Side-chain changes in a minibinder for a Gag protein

The target is a Gag protein from Ceratopteris richardii.

Target sequence: MANTDGMSQIMSDKMEKTNPHAWRLRMTNFLMGKGYWKYIEGENENAPQLPERNQTTNELRAYEEWNQGAQKVMYWLFVSIQDSMIRHIQDAETPKEAWNSMKLQLKNELHTLEKKGMSTSD

Starting binder sequence: DQRELLKKILRRAEKLYRKAQKNEKRLKKKKKKSKDDDDKDRLESDITAVSFFIRFLKRQIKKIQRALQ

Co-folded model of the target and the binder:
């Protein structure tokens, strides 16, 4: 029987170095389907300011709304990555930062493997 | 009134933090009971992910606490 639960599939097929495109496609589709892609690319990609003093009500409401969605997306990103790779996003403050750090690290590691393959095979 | 909204934001983050800690403990217990190596590996990955999520929440809580001072 086919597994039709997108999050269960993502958790079962955690991101690995060997097929990052499949992971990116599945996670992108999952976040778009949930309406949370805007935390990666869109109106919610940046955290609103939370000043340490003299906060306005508008600042606090903006932070409250953003924070709830960002917490959800960060959780989903953390559970989609194997622990050998998760160190690259451990300090991310936003889903956009986490996403971009994962993409960059995978690109660099795939690029490094291609260079090693070219050196040894050619 | 800004202070009361900040306290609300803090209470929500602390509740989620405690919920994540309970989830981590539940996963650790599940891993101890498991007899399947593939299941144990999957649970260990989930435990690691929840641990980093807990750290993320802790950083947010510290930021909110500083705003309350």
């Amino acid at each position: 029987m086919a597994n039709t639960d997108g999050m269960s599939q993502i958790m079962s097929d955690k991101m690995e170095k060997t097929n990052p495109h499949a992971w990116r496609l599945r996670m992108t589709n999952f976040l778009m389907g949930k309406g949370y892609w805007k935390y990666i690319e869109g109106e919610n990609e940046n955290a609103p300011q939370l000043p340490e003093r003299n906060q306005t009500t508008n600042e606090l409401r903006a932070y409250e709304e953003w924070n709830q969605g960002a917490q959800k997306v960060m959780y989903w990103l953390f559970v989609s990555i194997q622990d050998s790779m998760i160190r690259h996003i451990q300090d991310a403050e936003t889903p956009k930062e986490a996403w971009n750090s994962m993409k960059l690290q995978l690109k660099n590691e795939l690029h490094t493997l291609e260079k090693k393959g070219m050196s040894t095979s050619d | 009134d800004q202070r009361e909204l900040l306290k609300k934001i803090l209470r929500r983050a602390e509740k989620l933090y405690r919920k994540a800690q309970k989830n981590e403990k539940r996963l650790k217990k599940k891993k101890k009971k498991s007899k399947d190596d593939d299941d144990k590996d999957r649970l260990e990955s989930d435990i690691t992910a929840v641990s980093f999520f807990i750290r993320f929440l802790k950083r947010q809580i510290k930021k909110i606490q500083r705003a309350l001072q």

All structures and binding effects described here are computed predictions, and none comes from a measurement.

1. Relative to the starting design, D38K+E44K makes the binder a better predicted binder of the target. Both positions lie in helix 2, and neither acidic residue has a lasting target contact. Lys38 has none either, but Lys44 forms a salt bridge with target Asp83. Trading a like charge for an opposite one plausibly helps, although neither replacement is tested alone. Both are carried forward into the running best.

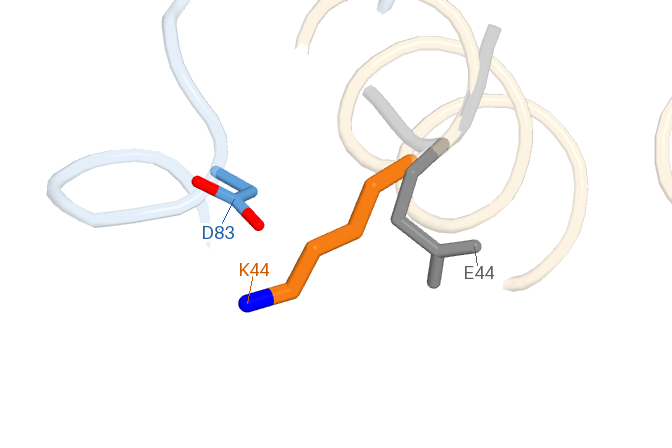
E44K beside target Asp83, with the old side chain in gray, the new one in orange and target residues in blue. Throughout, dashed lines are the polar contacts of just the one model drawn; the text goes by what most predictions agree on, which may be fewer bonds.

2. Against the target, the R12I+L16F variant is predicted to perform worse than the running best. In helix 1, Ile12 only grazes target Glu64 and Gln68, as Arg12 does, while Phe16 loses most of the contact Leu16 makes with target Gln71. Binder Gln60 also changes hydrogen-bond partners. These polar target residues may offer little to the new hydrophobic groups.

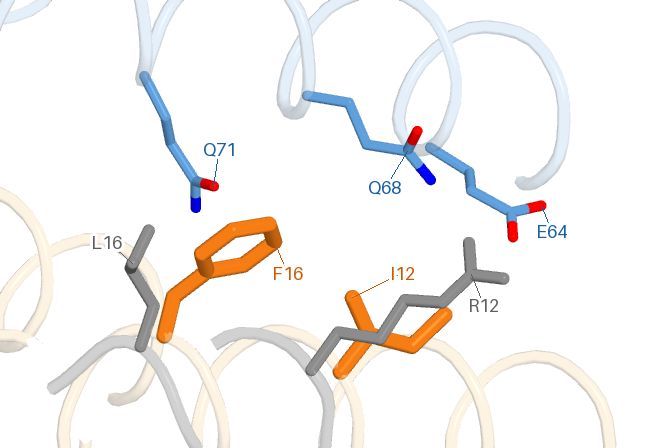
R12I+L16F with target Glu64, Gln68 and Gln71.

3. With L57F+K63E in place, the target is expected to be engaged about as well as by the running best. In helix 2, Phe57 rests against target Gln71 just as Leu57 does. Glu63 trades a faint contact with target Leu50 for a hydrogen bond to target Tyr63. The salt bridges of binder Lys8 and Lys44 disappear, so gains and losses may cancel. The pair is not kept.

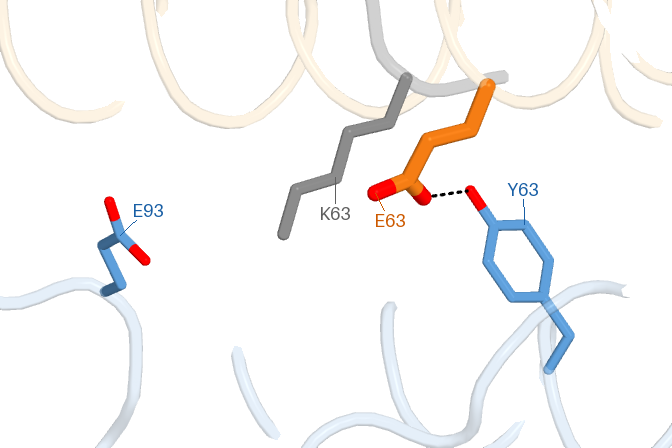
K63E with target Tyr63 and Glu93.

4. Should A49I+K63R be adopted, the model predicts that the target will be held far more weakly. Ala49, in helix 2, sits against target Phe78 and Val79, and Ile49 reaches Tyr75 as well. Arg63, like the lysine, makes only marginal contact. A branched side chain may be too bulky at position 49, shifting the helix and costing the salt bridges of binder Lys8 and Lys44.

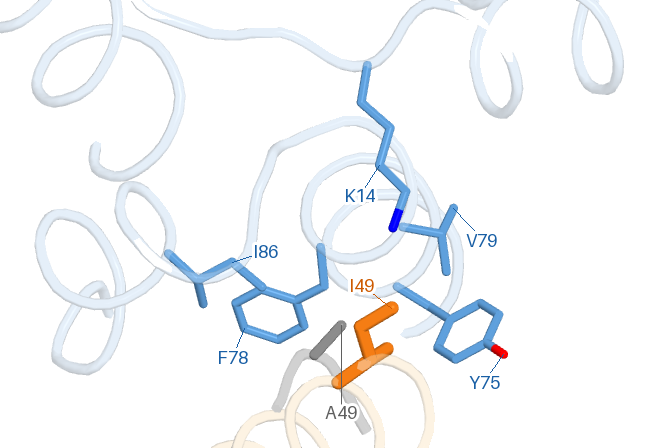
A49I with target Lys14, Tyr75, Phe78, Val79 and Ile86.

5. Relative to the running best, R55M+L57H makes the binder a much poorer binder of the target in the prediction. Met55, in helix 2, loses the arginine's light contact with target Gln90. His57 hydrogen-bonds to target Gln71 in place of leucine's nonpolar contact, and helix 1 loses contacts with target Tyr63, Glu64 and Gln71. Since phenylalanine appears tolerated in step 3, position 57 may favor a hydrophobic group.

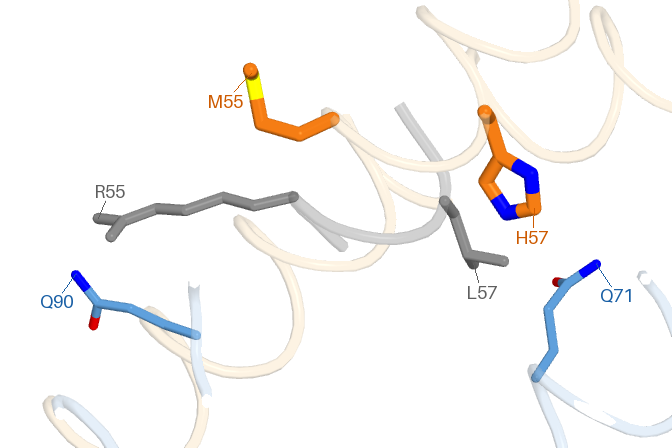
R55M+L57H with target Gln71 and Gln90.

6. Against the target, the F53I+Q60L variant is computed to perform far worse than the running best. In helix 2, Phe53 lies against target Gln71, Tyr75 and Phe78, and Gln60 hydrogen-bonds to target Asn67 and Gln71. The variant cannot be placed reliably, so its contacts are unknown. It gives up both an aromatic ring and a polar amide, and either loss could matter.

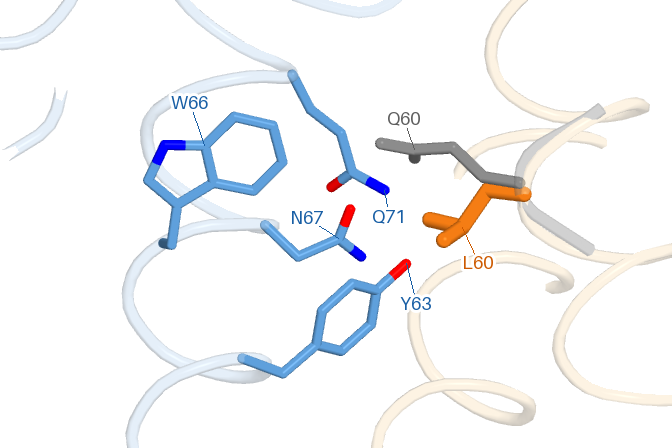
Q60L, laid onto the earlier design's pose, with target Tyr63, Trp66, Asn67 and Gln71.

7. With F53H+Q60E in place, the modelled target is engaged far worse than by the running best. His53 still meets target Tyr75 and Phe78 but loses Gln71. Glu60 hydrogen-bonds to target Tyr63 instead of Asn67 and Gln71. A smaller, more polar ring probably suits the aromatic patch less well, and partly burying a charge at position 60 may add to the cost.

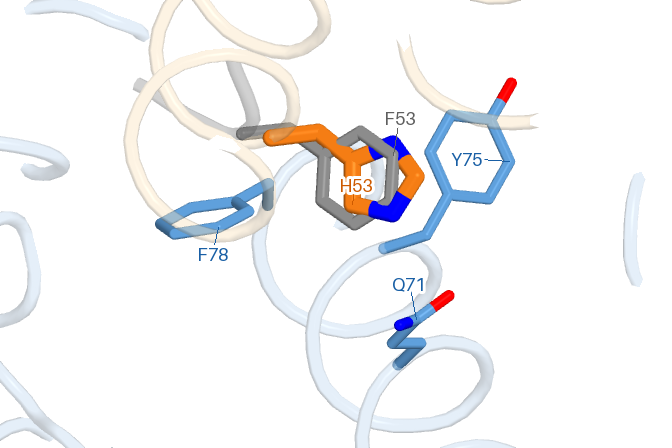
F53H with target Gln71, Tyr75 and Phe78.

8. Should L5Y+F53Y be adopted, the target is expected to be held more weakly. In helix 1, Tyr5 keeps leucine's contact with target Leu60, adds Arg61 and hydrogen-bonds to Glu64. Binder Tyr53 retains target Tyr75 and Phe78 but loses Gln71, and binder Gln60 loses its original hydrogen bonds. The extra hydroxyl at position 53 may disturb the central fit enough to outweigh the new contacts.

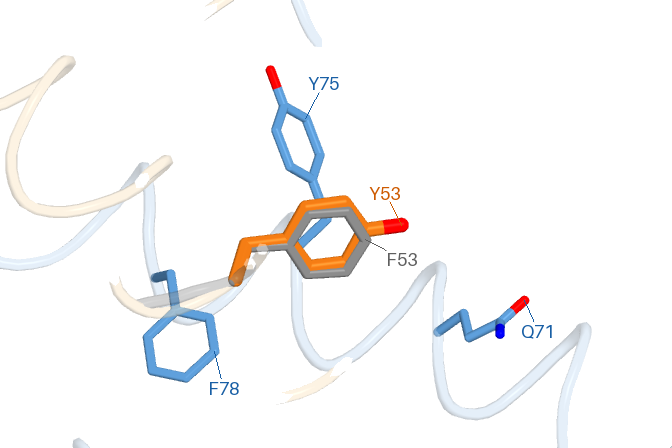
F53Y with target Gln71, Tyr75 and Phe78.

9. Relative to the running best, R12H+S45K makes the binder a roughly equivalent predicted binder of the target. His12 meets target Gln68 more fully than arginine does and hydrogen-bonds to Gln71. In helix 2, Lys45 stays against target Asp83 but lacks the serine's contacts with Lys14 and Gln82, while binder Lys44 and Asp46 lose their salt bridges. The effects may offset each other, and the running best is unchanged.

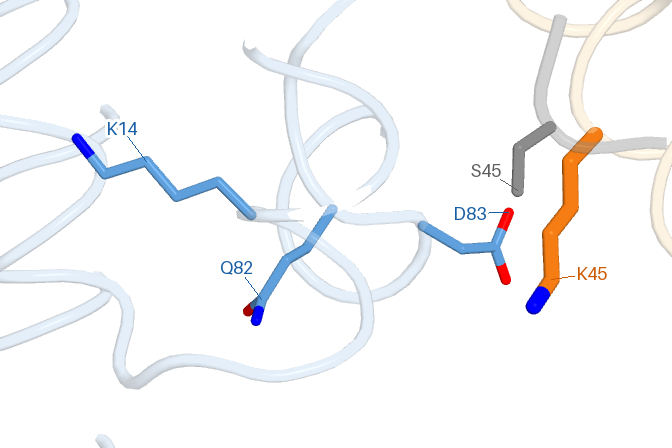
S45K with target Lys14, Gln82 and Asp83.

10. Against the target, the L16H+K63Y variant is predicted to perform worse than the running best. His16 swaps leucine's nonpolar contact with target Gln71 for a hydrogen bond. The binder's new Tyr63 lies against target Leu50 and Tyr63 and hydrogen-bonds to the Leu50 backbone, while binder Lys8 loses its salt bridge. These contacts do not clearly explain the decline, though new hydrogen bonds must always repay the cost of displacing water.

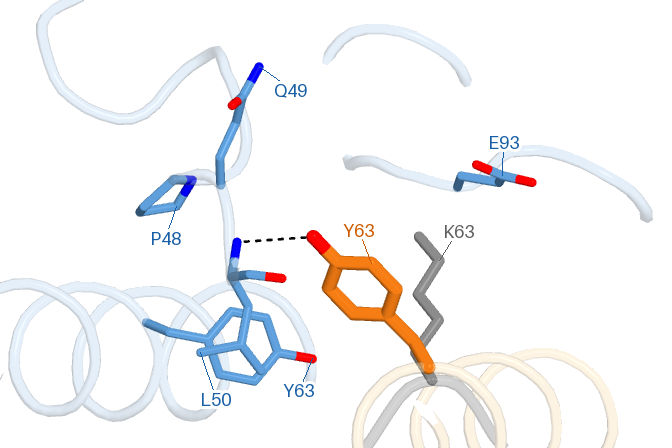
K63Y with target Pro48, Gln49, Leu50, Tyr63 and Glu93.

11. With I9K+N23M in place, the target is expected to be engaged far worse than by the running best. In helix 1, Ile9 nestles against target Tyr63 and Glu64, whereas Asn23 only brushes target Tyr75. No trustworthy arrangement emerges for the variant. A charge at the closely packed position 9 is the likelier cause, but the pairing leaves that unproven.

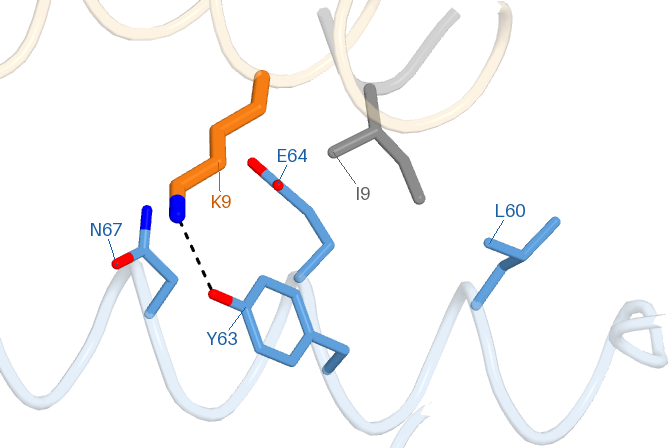
I9K with target Leu60, Tyr63, Glu64 and Asn67.

12. Should L6M+D46Y be adopted, the prediction is that the target will be held more weakly. Met6, in helix 1, keeps leucine's contact with target Leu60 and adds Gln55. In helix 2, Tyr46 reaches target Met11 and Val79 and hydrogen-bonds to Tyr75, but gives up the salt bridge between Asp46 and target Lys14. Binder Lys8 and Lys44 lose theirs too, so the added surface may not compensate for the missing charge pairs.

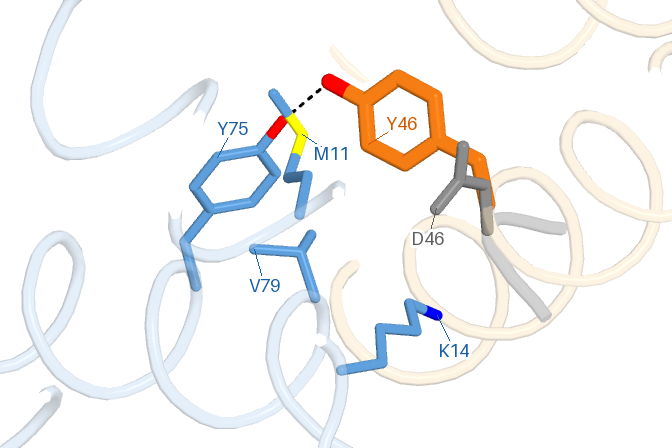
D46Y with target Met11, Lys14, Tyr75 and Val79.

13. Relative to the running best, K44Y+F53L makes the binder a far poorer predicted binder of the target. The replacements remove the charge that pairs with target Asp83 and the ring that meets target Gln71, Tyr75 and Phe78, and the variant's position on the target is uncertain. The Lys44 bridge is lost without evident harm in steps 3 and 9, which points toward Phe53 as the costlier loss.

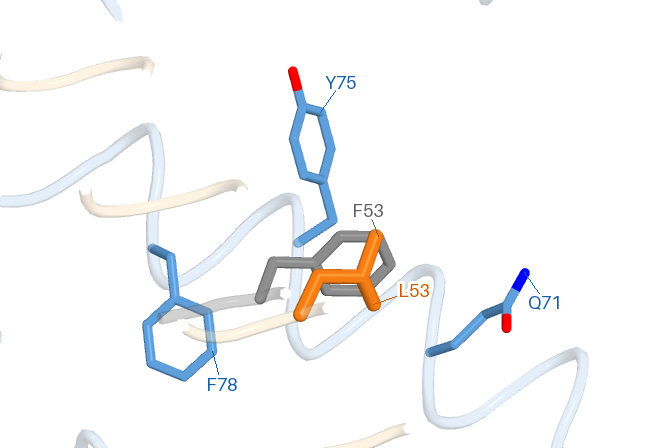
F53L with target Gln71, Tyr75 and Phe78.

14. Against the target, the L5I+R42K variant is computed to perform on par with the running best. Ile5 preserves the contact with target Leu60 and adds Arg61. In helix 2, Arg42 has no persistent partner, and Lys42 merely skims target Ser12. Both replacements conserve side-chain chemistry, which fits the neutral result, and neither is carried forward.

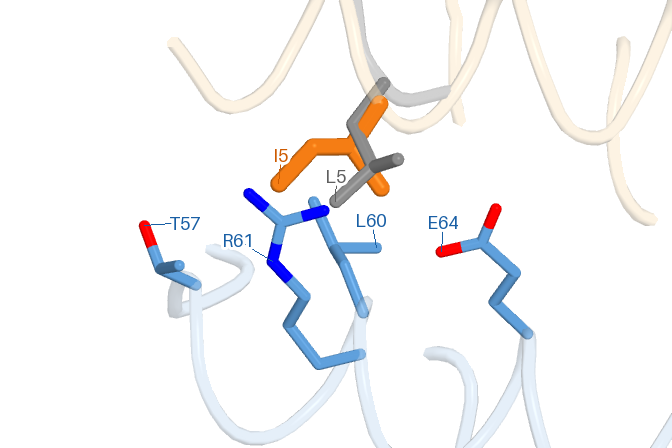
L5I with target Thr57, Leu60, Arg61 and Glu64.

15. With R12F+D46Y in place, the modelled target is engaged worse than by the running best. Phe12 settles against target Gln68, improving on arginine's slight contact. Tyr46 meets target Met11 and again forfeits the salt bridge to Lys14. The replacement shared with step 12 suggests that tyrosine suits position 46 poorly, though Phe12 may also contribute.

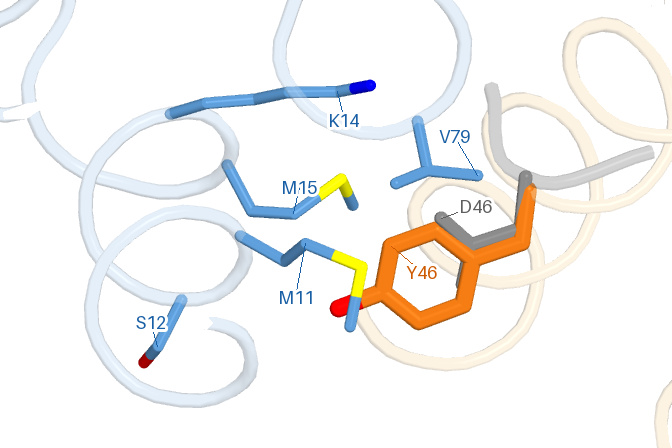
D46Y with target Met11, Ser12, Lys14, Met15 and Val79.

16. Should Q60T+R66S be adopted, the target is expected to be held about equally tightly. Binder Thr60 is only lightly in contact with target Tyr63, Asn67 and Gln71, without the glutamine's hydrogen bonds. Near the end of helix 2, Ser66 drops the arginine's salt bridge to target Glu52. These polar links therefore appear dispensable, but the running best stays as it is.

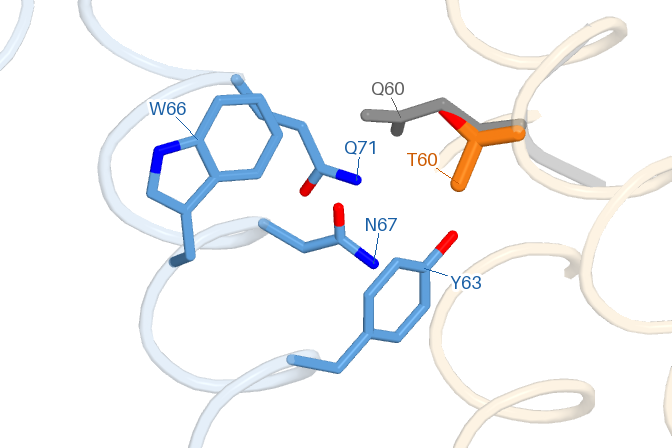
Q60T with target Tyr63, Trp66, Asn67 and Gln71.

17. Relative to the running best, R12L+R66N makes the binder a poorer binder of the target in the prediction. Leu12, like arginine, stays at the fringe of target Glu64 and Gln68, and Asn66 loses the salt bridge to target Glu52. That bridge seems expendable in step 16, so suspicion falls on position 12, where isoleucine and phenylalanine also accompany declines.

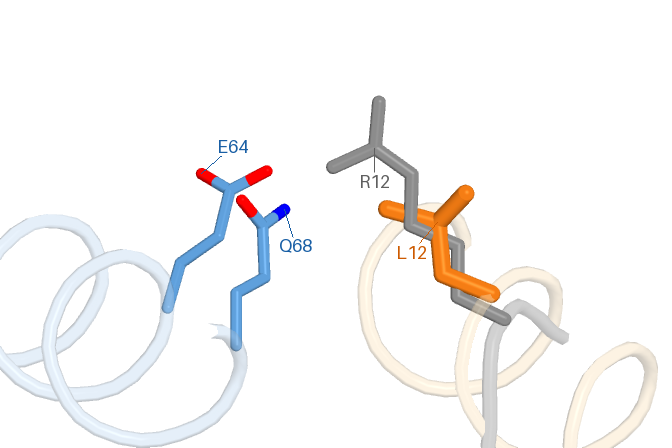
R12L with target Glu64 and Gln68.

18. Against the target, the K8R+A49G variant is predicted to perform better than the running best. Arg8, in helix 1, keeps the salt bridge to target Glu64. Gly49 makes only faint contact with target Phe78, Val79 and Ile86. Nearby, binder Arg42 gains target Met15, and binder Ser45 hydrogen-bonds to target Lys14 and Asp83, although the Lys44 bridge goes. Removing the methyl group may let helix 2 settle closer, consistent with step 4, but Arg8 could share the credit. Both replacements are kept.

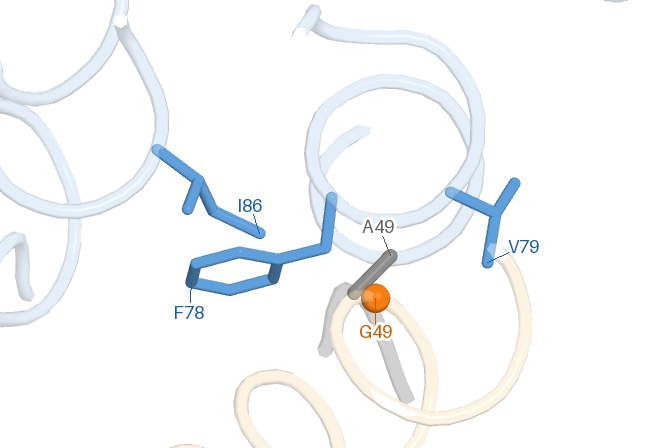
A49G with target Phe78, Val79 and Ile86.

The best design overall carries K8R+D38K+E44K+A49G. It is predicted to bind far better than the starting design, and its interface is modelled with confidence.

Final binder sequence: DQRELLKRILRRAEKLYRKAQKNEKRLKKKKKKSKDDKDKDRLKSDITGVSFFIRFLKRQIKKIQRALQ

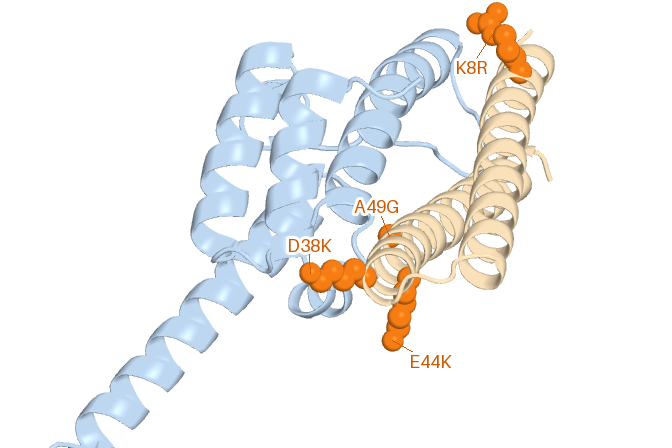
The final complex, with the target in pale blue, the binder in pale orange and the side chains that differ from the start as orange spheres.

The predictions favor an aromatic center, with binder Phe52, Phe53 and Phe56 gathered around target Phe78 and together reaching Gln71, Met74, Tyr75 and Ile86. Every variant that replaces Phe53 fares worse, although each also carries another replacement. Beside this center, position 49 appears to need a very small residue. Hydrophobic side chains are favored at binder positions 5, 6 and 9, over target Leu60 and Tyr63, and at 16 and 57, against target Gln71.

Around the center, the predictions favor matching polar chemistry. In the final design, binder Arg8 and Arg12 pair with target Glu64, binder Arg59 pairs with target Glu93, and binder Ser45 hydrogen-bonds to target Lys14 and Asp83. Lysines at 38 and 44 are preferred to the original acids, and position 60 accepts a neutral polar residue, glutamine or threonine. The changes to avoid, all inferred from paired replacements, are bulk at 49, loss of phenylalanine at 53, a charge at 9, hydrophobic residues at 12, tyrosine at 46 and histidine at 16 or 57.